A phenylalanine on a strand of guanylate kinase from Prochlorococcus marinus is the landmark of this site, which also offers a second phenylalanine on a helix, several acidic side chains and accessible backbone. The binder is a helical miniprotein of 83 residues. All structures and binding outcomes here are computed, with no affinity measurements behind them.

Target sequence: MSSLGNLTVLTGPSGVGKGTIVRKILESHSDVWLSISATTRQPRSGEIDGEHYFFLEKKQFQEIIDKDGFLEWASFSNNFYGTPKKIVKEKIEKGTNVLLEIELEGARQIRKSFPEAFQIFLAPPNLYELEKRIRGRGTETEESIRDRLSIAEKELIAQKEFDAVVINEDIEKAFKEIEGFMGLKL

Starting binder: ESELLRELRSPETRARVREVLGEYGAPDVAEEILRARSVEEVARLLLRFAERQGMVRNELLKVIVRMFQPSGNNGITELFRLI

Modelled complex:
Amino acid sequence: MSSLGNLTVLTGPSGVGKGTIVRKILESHSDVWLSISATTRQPRSGEIDGEHYFFLEKKQFQEIIDKDGFLEWASFSNNFYGTPKKIVKEKIEKGTNVLLEIELEGARQIRKSFPEAFQIFLAPPNLYELEKRIRGRGTETEESIRDRLSIAEKELIAQKEFDAVVINEDIEKAFKEIEGFMGLKL
Amino acid sequence: ESELLRELRSPETRARVREVLGEYGAPDVAEEILRARSVEEVARLLLRFAERQGMVRNELLKVIVRMFQPSGNNGITELFRLI
Repeated sequence: MSSLGNLTVLTGPSGVGKGTIVRKILESHSDVWLSISATTRQPRSGEIDGEHYFFLEKKQFQEIIDKDGFLEWASFSNNFYGTPKKIVKEKIEKGTNVLLEIELEGARQIRKSFPEAFQIFLAPPNLYELEKRIRGRGTETEESIRDRLSIAEKELIAQKEFDAVVINEDIEKAFKEIEGFMGLKL
Repeated sequence: ESELLRELRSPETRARVREVLGEYGAPDVAEEILRARSVEEVARLLLRFAERQGMVRNELLKVIVRMFQPSGNNGITELFRLI
């Protein structure tokens, strides 16, 4: 019996450093596969099917919905986006560590559709530090800042829904913690 | 001495280990872990527990995190590398 892979979900507020962590993981570990979303929007210049997205027709997307073929899906800007079950399960069956970077509502769907996923919330050290980052550009209105902080506050409350919380005060430390949760060899 | 073993001396962590493993009907495993003298011994005990429970790795990780929250993740990262 070959070793099975696993699914790790990474969620966290905008600006917390998710992209940097994901990049560091992919650069250090060639055996990690970052999950690719399916979408109904048309490819833009330079986008490649199977690399940036799986570009589907609306009918194809709907057929996958009808067969319960997504781990999670949602609509955005008149298009659908989703994480196909089939390729994720195939990667796991071949022993691949699958990483899925996803928003809070997608993570909630995956807790139902794939409860064995290990779900990590990447958090700032506190709301004060996140607010400083948001304000630091100096070009946003008070209303915009207030709206973003309200969203971030709700996301921080939701961190208790996750299997683990990793505090991103030091990017190298946070990266090492996530490597450990994923079982990645140094 | 490892951070994990130091944390296992904490009364709060000892109570959490007993509580969490008690929920799984494994108070014997809890007491063995609390007497363990190396991180490797803790890992072996947890792997045997997971095997008896039919748990895959991610399920065992969830149990471990429950036992050691809110002590931070540093001590348990070494344990995860052994699991």

In the starting model, Asn58, Leu61, Lys62 and Val65 of the binder's fifth helix gather around that landmark, target Phe118. Asn73 and Phe80 of the sixth helix meet the other ring, target Phe181. Every mutation below is in the binder, and each variant is built on the best design so far.

## Variant 1: positions 33 and 56

With Ile33 to Val and Val56 to Thr, the predicted grip on the target is tighter than before, and both mutations carry forward. Position 33, in the third helix, makes no lasting target contact with either side chain. Val56, in the loop before the fifth helix, grazes target Glu116, while the similarly sized but polar threonine has no stable partner in this model. The contacts don't explain the gain, and neither mutation can be credited alone.

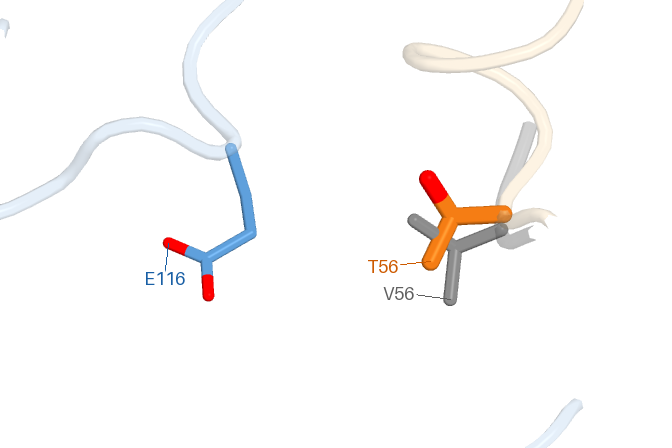
Val56 to Thr beside target Glu116, with the old side chain in gray, the new one in orange and the target residue in blue. Dashes in these pictures mark polar contacts in a single prediction; the text goes by what most predictions agree on, which may be fewer bonds.

## Variant 2: positions 10 and 55

Provided Ser10 to Arg and Met55 to Leu are present, the binder's hold is expected to stay about the same, so the pair is not kept. Neither loop position engages the target steadily, before or after. Elsewhere, binder Leu47 and Arg57 reach target Met1 and binder Ile76 meets target Phe181, while Arg57 loses a hydrogen bond to the backbone of target Gly180.

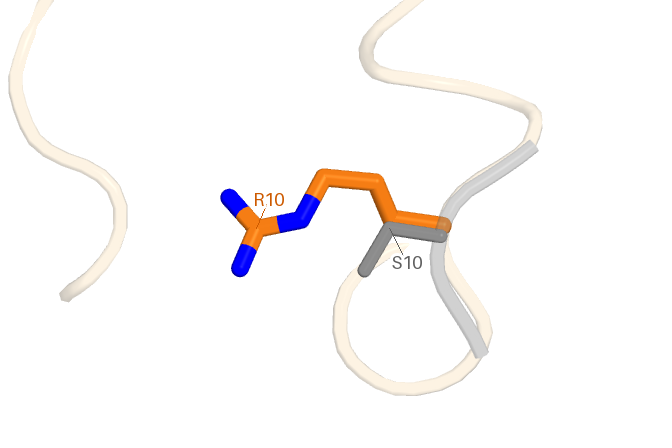
Ser10 to Arg, with no target residue near enough to draw.

## Variant 3: positions 61 and 62

With Leu61 to Met and Lys62 to Phe in place, the binder is predicted to fall far below the best design so far, and both are dropped. Leu61 rests against target Phe118. Lys62 does too, while also hydrogen bonding to the backbone of target Pro115 and Ala117 and forming a salt bridge with target Asp163.

The variant cannot be placed reliably on the target. Phenylalanine offers neither charge nor a side-chain hydrogen bond donor, so losing the lysine is the likelier cause, although the methionine may contribute.

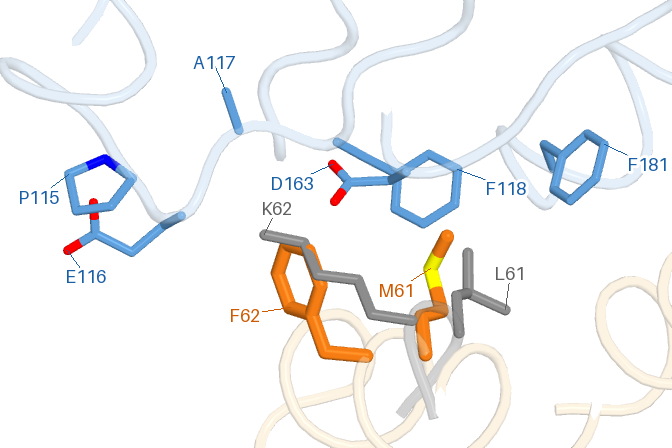
Leu61 to Met and Lys62 to Phe among target Pro115, Ala117, Phe118 and Asp163.

## Variant 4: position 61

The Leu61 to Gly variant's modelled grip is tighter than before, and the glycine stays. Leucine's packing against target Phe118 dwindles to a glancing touch, but the sixth helix gains contacts. Binder Phe80 trades target Gly180 for Phe118, binder Ile76 meets target Phe181, and binder Thr77 meets target Gly180. Glycine usually costs helix stability, so a plausible reading is that the freed space lets the neighboring helix settle well enough to repay that cost.

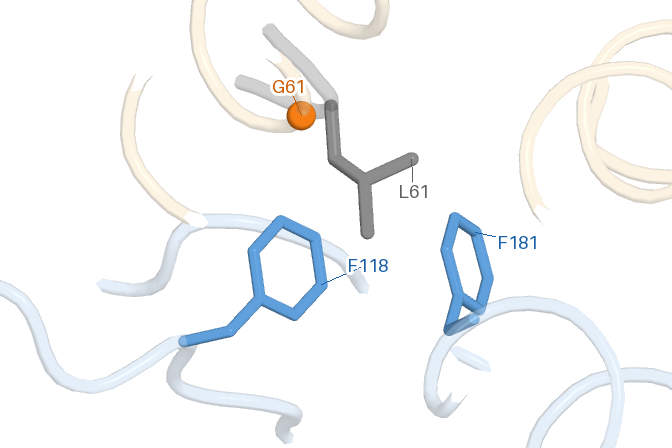
Leu61 to Gly beside target Phe118 and Phe181.

## Variant 5: positions 74 and 81

Given Asn74 to Asp and Arg81 to Asn, the predicted hold stays about level, and neither is kept. Both sit in the sixth helix. Asp74 turns a faint contact with target Lys173 into a salt bridge, but puts its negative charge near target Glu177.

Asn81 gives up arginine's salt bridge to target Glu179 and its hydrogen bonds to the backbone of target Lys176 and Leu184, and only skims the surface. With other contacts shifting too, gains and losses may be cancelling.

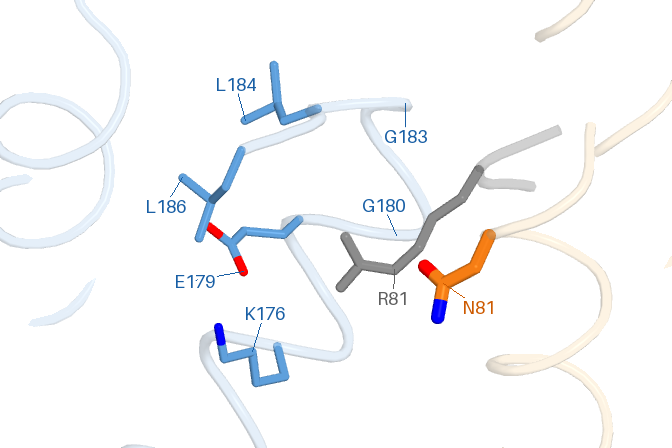
Arg81 to Asn near target Lys176, Glu179, Gly180 and Leu184.

## Variant 6: positions 16, 55 and 59

With Arg16 to Asn, Met55 to Leu and Glu59 to Gln in place, the binder is predicted to slightly outbind the best design so far, and all three carry forward. Positions 16 and 55 have no regular target partner. Position 59, in the fifth helix, lightly touches target Glu116 either way, and binder Lys62 now leans against that glutamate. Removing a negative charge beside an acidic residue could account for the gain, but this variant doesn't isolate it.

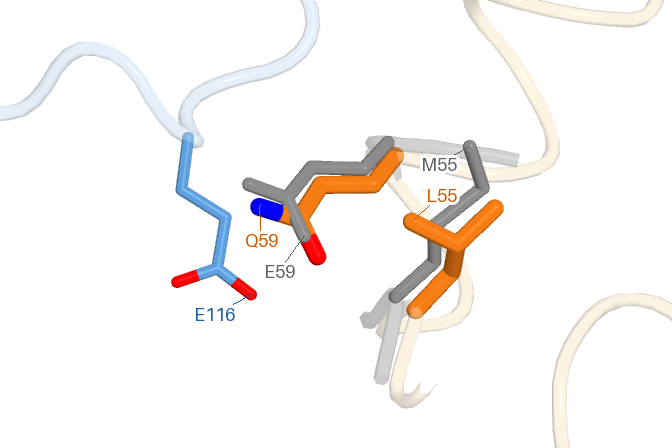
Glu59 to Gln and Met55 to Leu with target Glu116.

## Variant 7: positions 4 and 69

After Leu4 to Val and Gln69 to Ala, the computed grip is no tighter or looser than before, so neither is adopted. Position 4 in the first helix and position 69 in a loop lack persistent target contacts in both designs, which may be why trimming them matters little. Binder Asn73 loses its hydrogen bond to target Glu177 without an evident penalty.

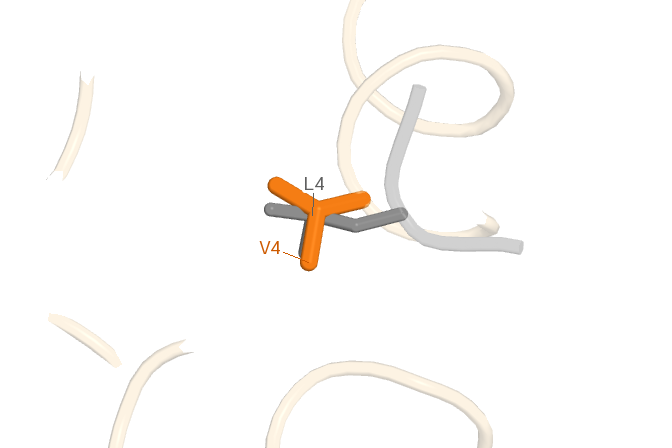
Leu4 to Val, with no target residue within drawing range.

## Variant 8: positions 61 and 62

Provided Gly61 to Trp and Lys62 to His are present, the hold is expected to loosen greatly, and both are discarded. No trustworthy bound arrangement emerges, so only the old contacts offer clues. Tryptophan adds bulk beside target Phe118, where removing a side chain helps. Histidine is shorter than lysine and mostly neutral, a poor substitute in the salt bridge to target Asp163. Either change, or both, could be responsible.

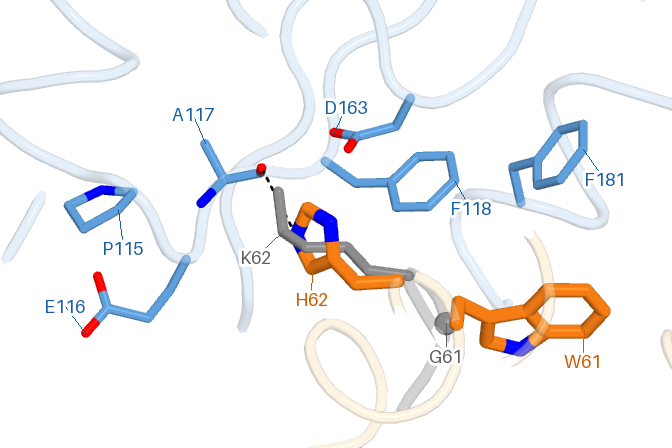
Gly61 to Trp and Lys62 to His with target Pro115, Ala117, Phe118, Asp163 and Phe181.

## Variant 9: positions 47 and 56

With Leu47 to Val and Thr56 to Gln in place, the binder is predicted to match the best design so far, which stays unchanged. Val47, in the fourth helix, picks up a faint touch of target Met1.

In the current model, Thr56 lies against target Glu116 and hydrogen bonds to it, whereas glutamine only brushes target Met1, Ser2 and Leu4. Binder Asn58 and Lys62 also lose hydrogen bonds to the backbone of target Glu116 and Pro115, respectively, suggesting some tolerance along this loop.

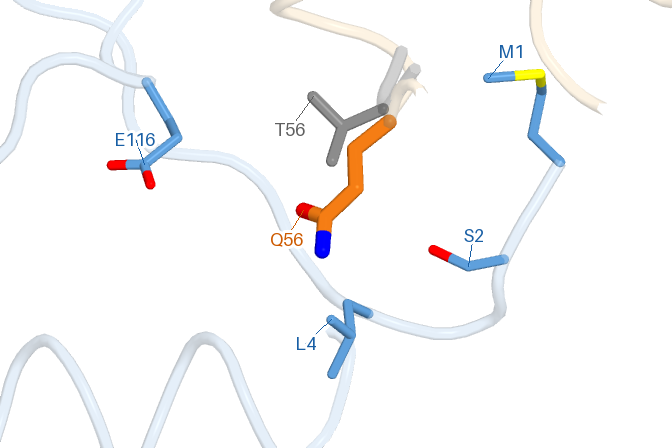
Thr56 to Gln near target Met1, Ser2, Leu4 and Glu116.

## Variant 10: positions 57 and 80

The variant with Arg57 to Ile and Phe80 to Trp has a far looser predicted grip and is set aside. Arg57 hydrogen bonds to the backbone of target Phe181, and Phe80 contacts both target Phe118 and Phe181. After the mutations, the model finds no dependable placement. Isoleucine's side chain cannot donate that hydrogen bond, and tryptophan may be too large for the aromatic cluster, but the two effects can't be separated.

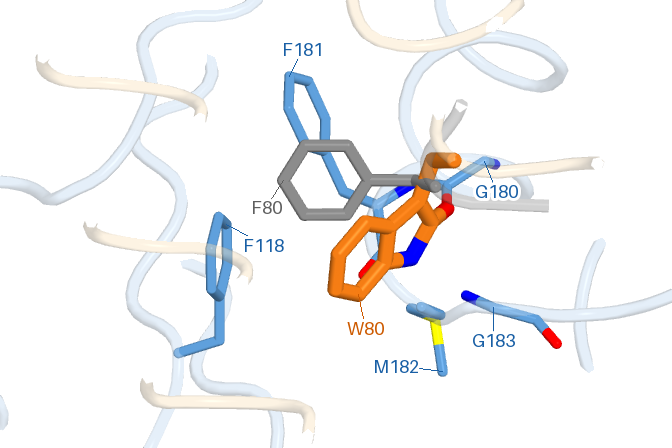
Phe80 to Trp beside target Phe118, Gly180 and Phe181.

## Variant 11: position 56

Once Thr56 to Tyr is present, the hold is predicted to loosen, so threonine remains. The hydrogen bond and close packing with target Glu116 give way to marginal contacts with target Leu4 and Glu116, and binder Lys62 no longer rests on Glu116. Because the glutamine variant loses the same hydrogen bond without a net cost, the bulky, rigid ring is the more plausible problem.

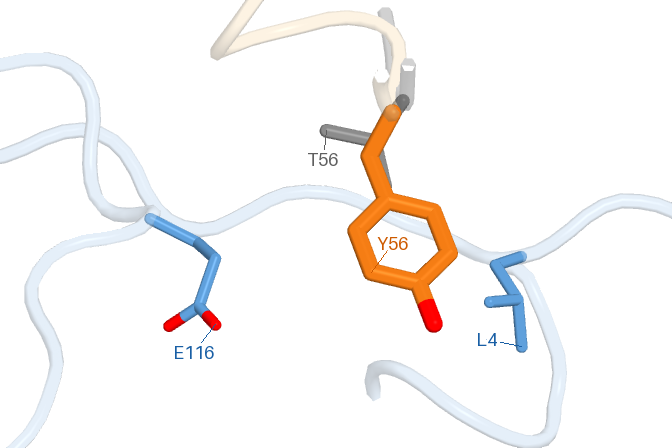
Thr56 to Tyr with target Leu4 and Glu116.

## Variant 12: positions 5 and 47

With Leu5 to Arg and Leu47 to Val in place, modelled binding is on a par with the best design so far, and neither is retained. Position 5, in the first helix, finds no steady partner even with a positive charge, and Val47 again just reaches target Met1. Binder Lys62 loses its packing against target Glu116 here too, so that contact looks dispensable.

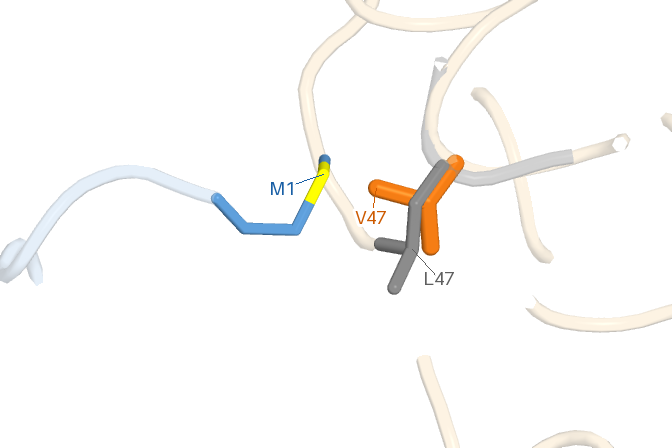
Leu47 to Val near target Met1.

## Variant 13: position 73

The Asn73 to Tyr variant's predicted grip is looser than before, so asparagine stays. Asn73 hydrogen bonds to target Glu177 and the backbone of target Val165 while lying against target Phe181. Tyrosine holds no stable contact at all. A compact amide seems to suit this spot between the target's strand and helix, where a long aromatic side chain probably cannot position its hydroxyl usefully.

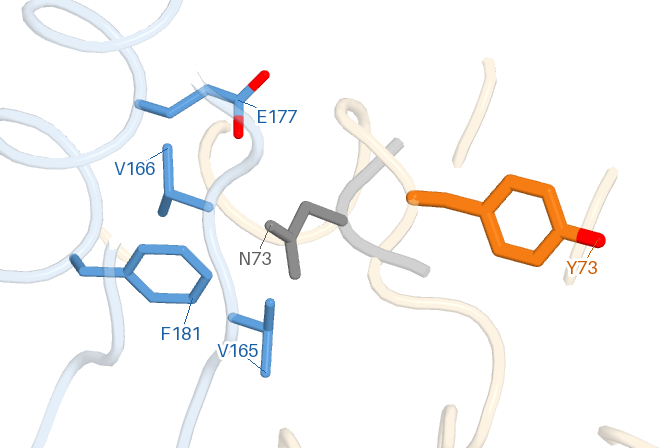
Asn73 to Tyr with target Val165, Val166, Glu177 and Phe181.

## Variant 14: position 77

Provided Thr77 to Gln is present, the hold is expected to remain much the same, and the mutation is not kept. Threonine sits against target Glu177, Gly180 and Phe181. Glutamine keeps only Glu177, adding a hydrogen bond to its backbone. Meanwhile, binder Arg57 gains a bond to the backbone of target Gly180, and binder Val65 leaves target Phe118. Trading packing for hydrogen bonds apparently breaks even.

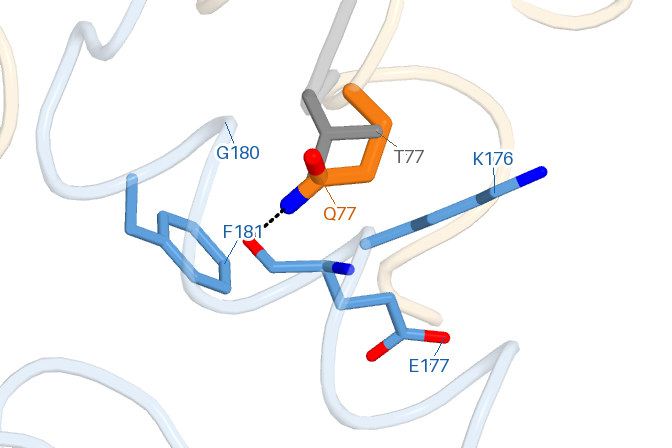
Thr77 to Gln alongside target Lys176, Glu177, Gly180 and Phe181.

## Variant 15: positions 3 and 77

With Glu3 to Pro and Thr77 to Val in place, the binder is predicted to edge slightly ahead of the best design so far, and both carry forward. Position 3 has no lasting target contact. Val77 replaces threonine's hydroxyl with a methyl and still meets target Glu177 and Phe181, although it and binder Arg81 lose contact with target Gly180. A more hydrophobic neighbor may suit the ring, but the proline could share the credit.

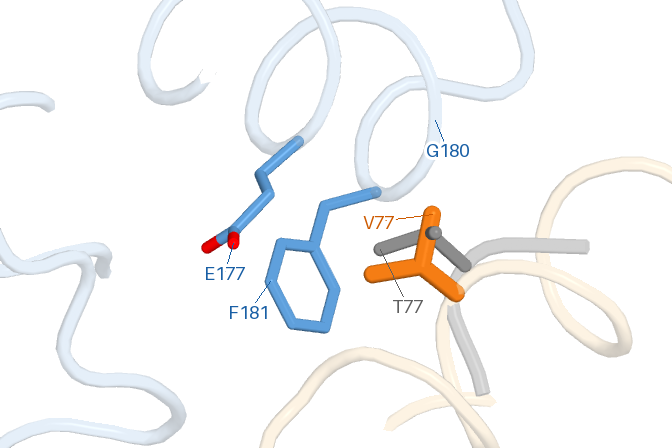
Thr77 to Val beside target Glu177, Gly180 and Phe181.

## Variant 16: positions 56 and 69

After Thr56 to Ser and Gln69 to Pro, the computed grip is essentially unchanged, and both are left behind. Thr56 has no steady contact in the current model, serine only grazes target Glu116, and position 69 stays unengaged. Binder Asn73 loses its contacts with target Val165 and Phe181, perhaps offset by binder Arg57 bonding to the backbone of target Gly180 and binder Val65 reaching target Asp163.

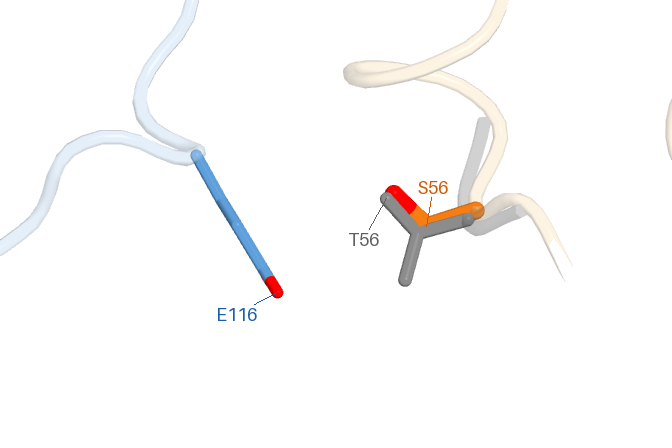
Thr56 to Ser next to target Glu116.

## Variant 17: position 10

Given Ser10 to Arg alone, the predicted hold stays level, so serine remains. Neither side chain engages the target consistently, suggesting that positive charge here does little for an acidic site. Elsewhere, binder Arg81 regains target Gly180, while binder Gln59 and Lys62 slip off target Glu116.

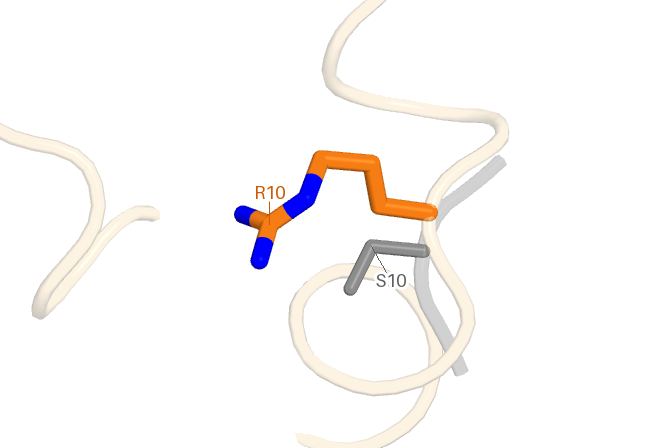
Ser10 to Arg, with no target residue close enough to show.

## Variant 18: positions 32 and 76

With Glu32 to Ala and Ile76 to Lys in place, the binder is predicted to slightly outbind the best design so far, and both are kept. Position 32, in the third helix, has no stable target partner. Lys76 only brushes target Phe181, where isoleucine sits snugly, and binder Arg81 recovers its contact with target Gly180. Both mutations make the binder more positive, which might suit this site, but the contacts don't clearly explain the gain.

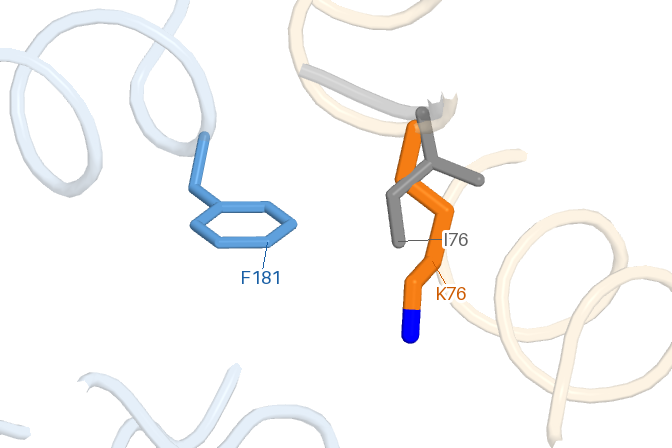
Ile76 to Lys beside target Phe181.

## The overall picture

Variant 18 is the best design overall, with a confidently modelled interface and far better predicted binding than the starting design.

Final binder: ESPLLRELRSPETRANVREVLGEYGAPDVAEAVLRARSVEEVARLLLRFAERQGLTRNQLGKVIVRMFQPSGNNGKVELFRLI

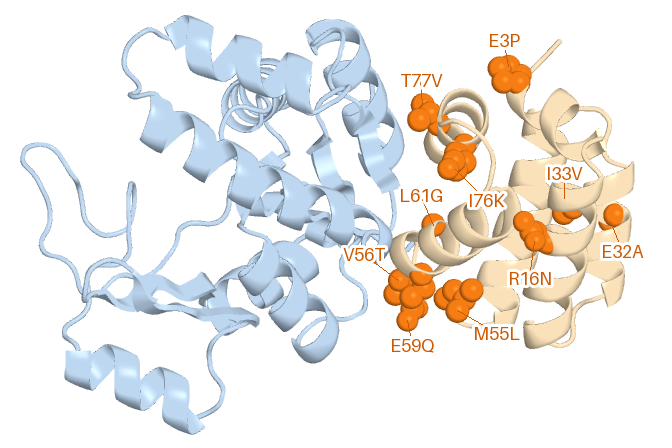
The whole final complex, with the target in pale blue, the binder in pale orange and side chains that differ from the start as orange spheres.

The predictions favor a close hydrophobic fit around target Phe118 and Phe181. Binder Phe80 spans both rings, with Val65 against the first and Val77 against the second. Position 61 does best with glycine, apparently because it leaves room for that arrangement.

Around this core, they favor polar side chains that reach the target's backbone: binder Arg57 to target Phe181, binder Asn58 to target Leu7 and Glu116, and binder Asn73 to target Val165. Binder Lys62 supplies the length and charge to bond to target Pro115 and Ala117 while pairing with Asp163. Binder Arg81 also contributes contacts but looks more replaceable. A neutral position 59 and a lysine at 76 are reasonable choices, though their small gains come with other mutations.

The predictions argue against tyrosine at binder positions 56 and 73. They argue most strongly against changing position 61 while swapping Lys62 for a ring, and against replacing Arg57 while enlarging Phe80.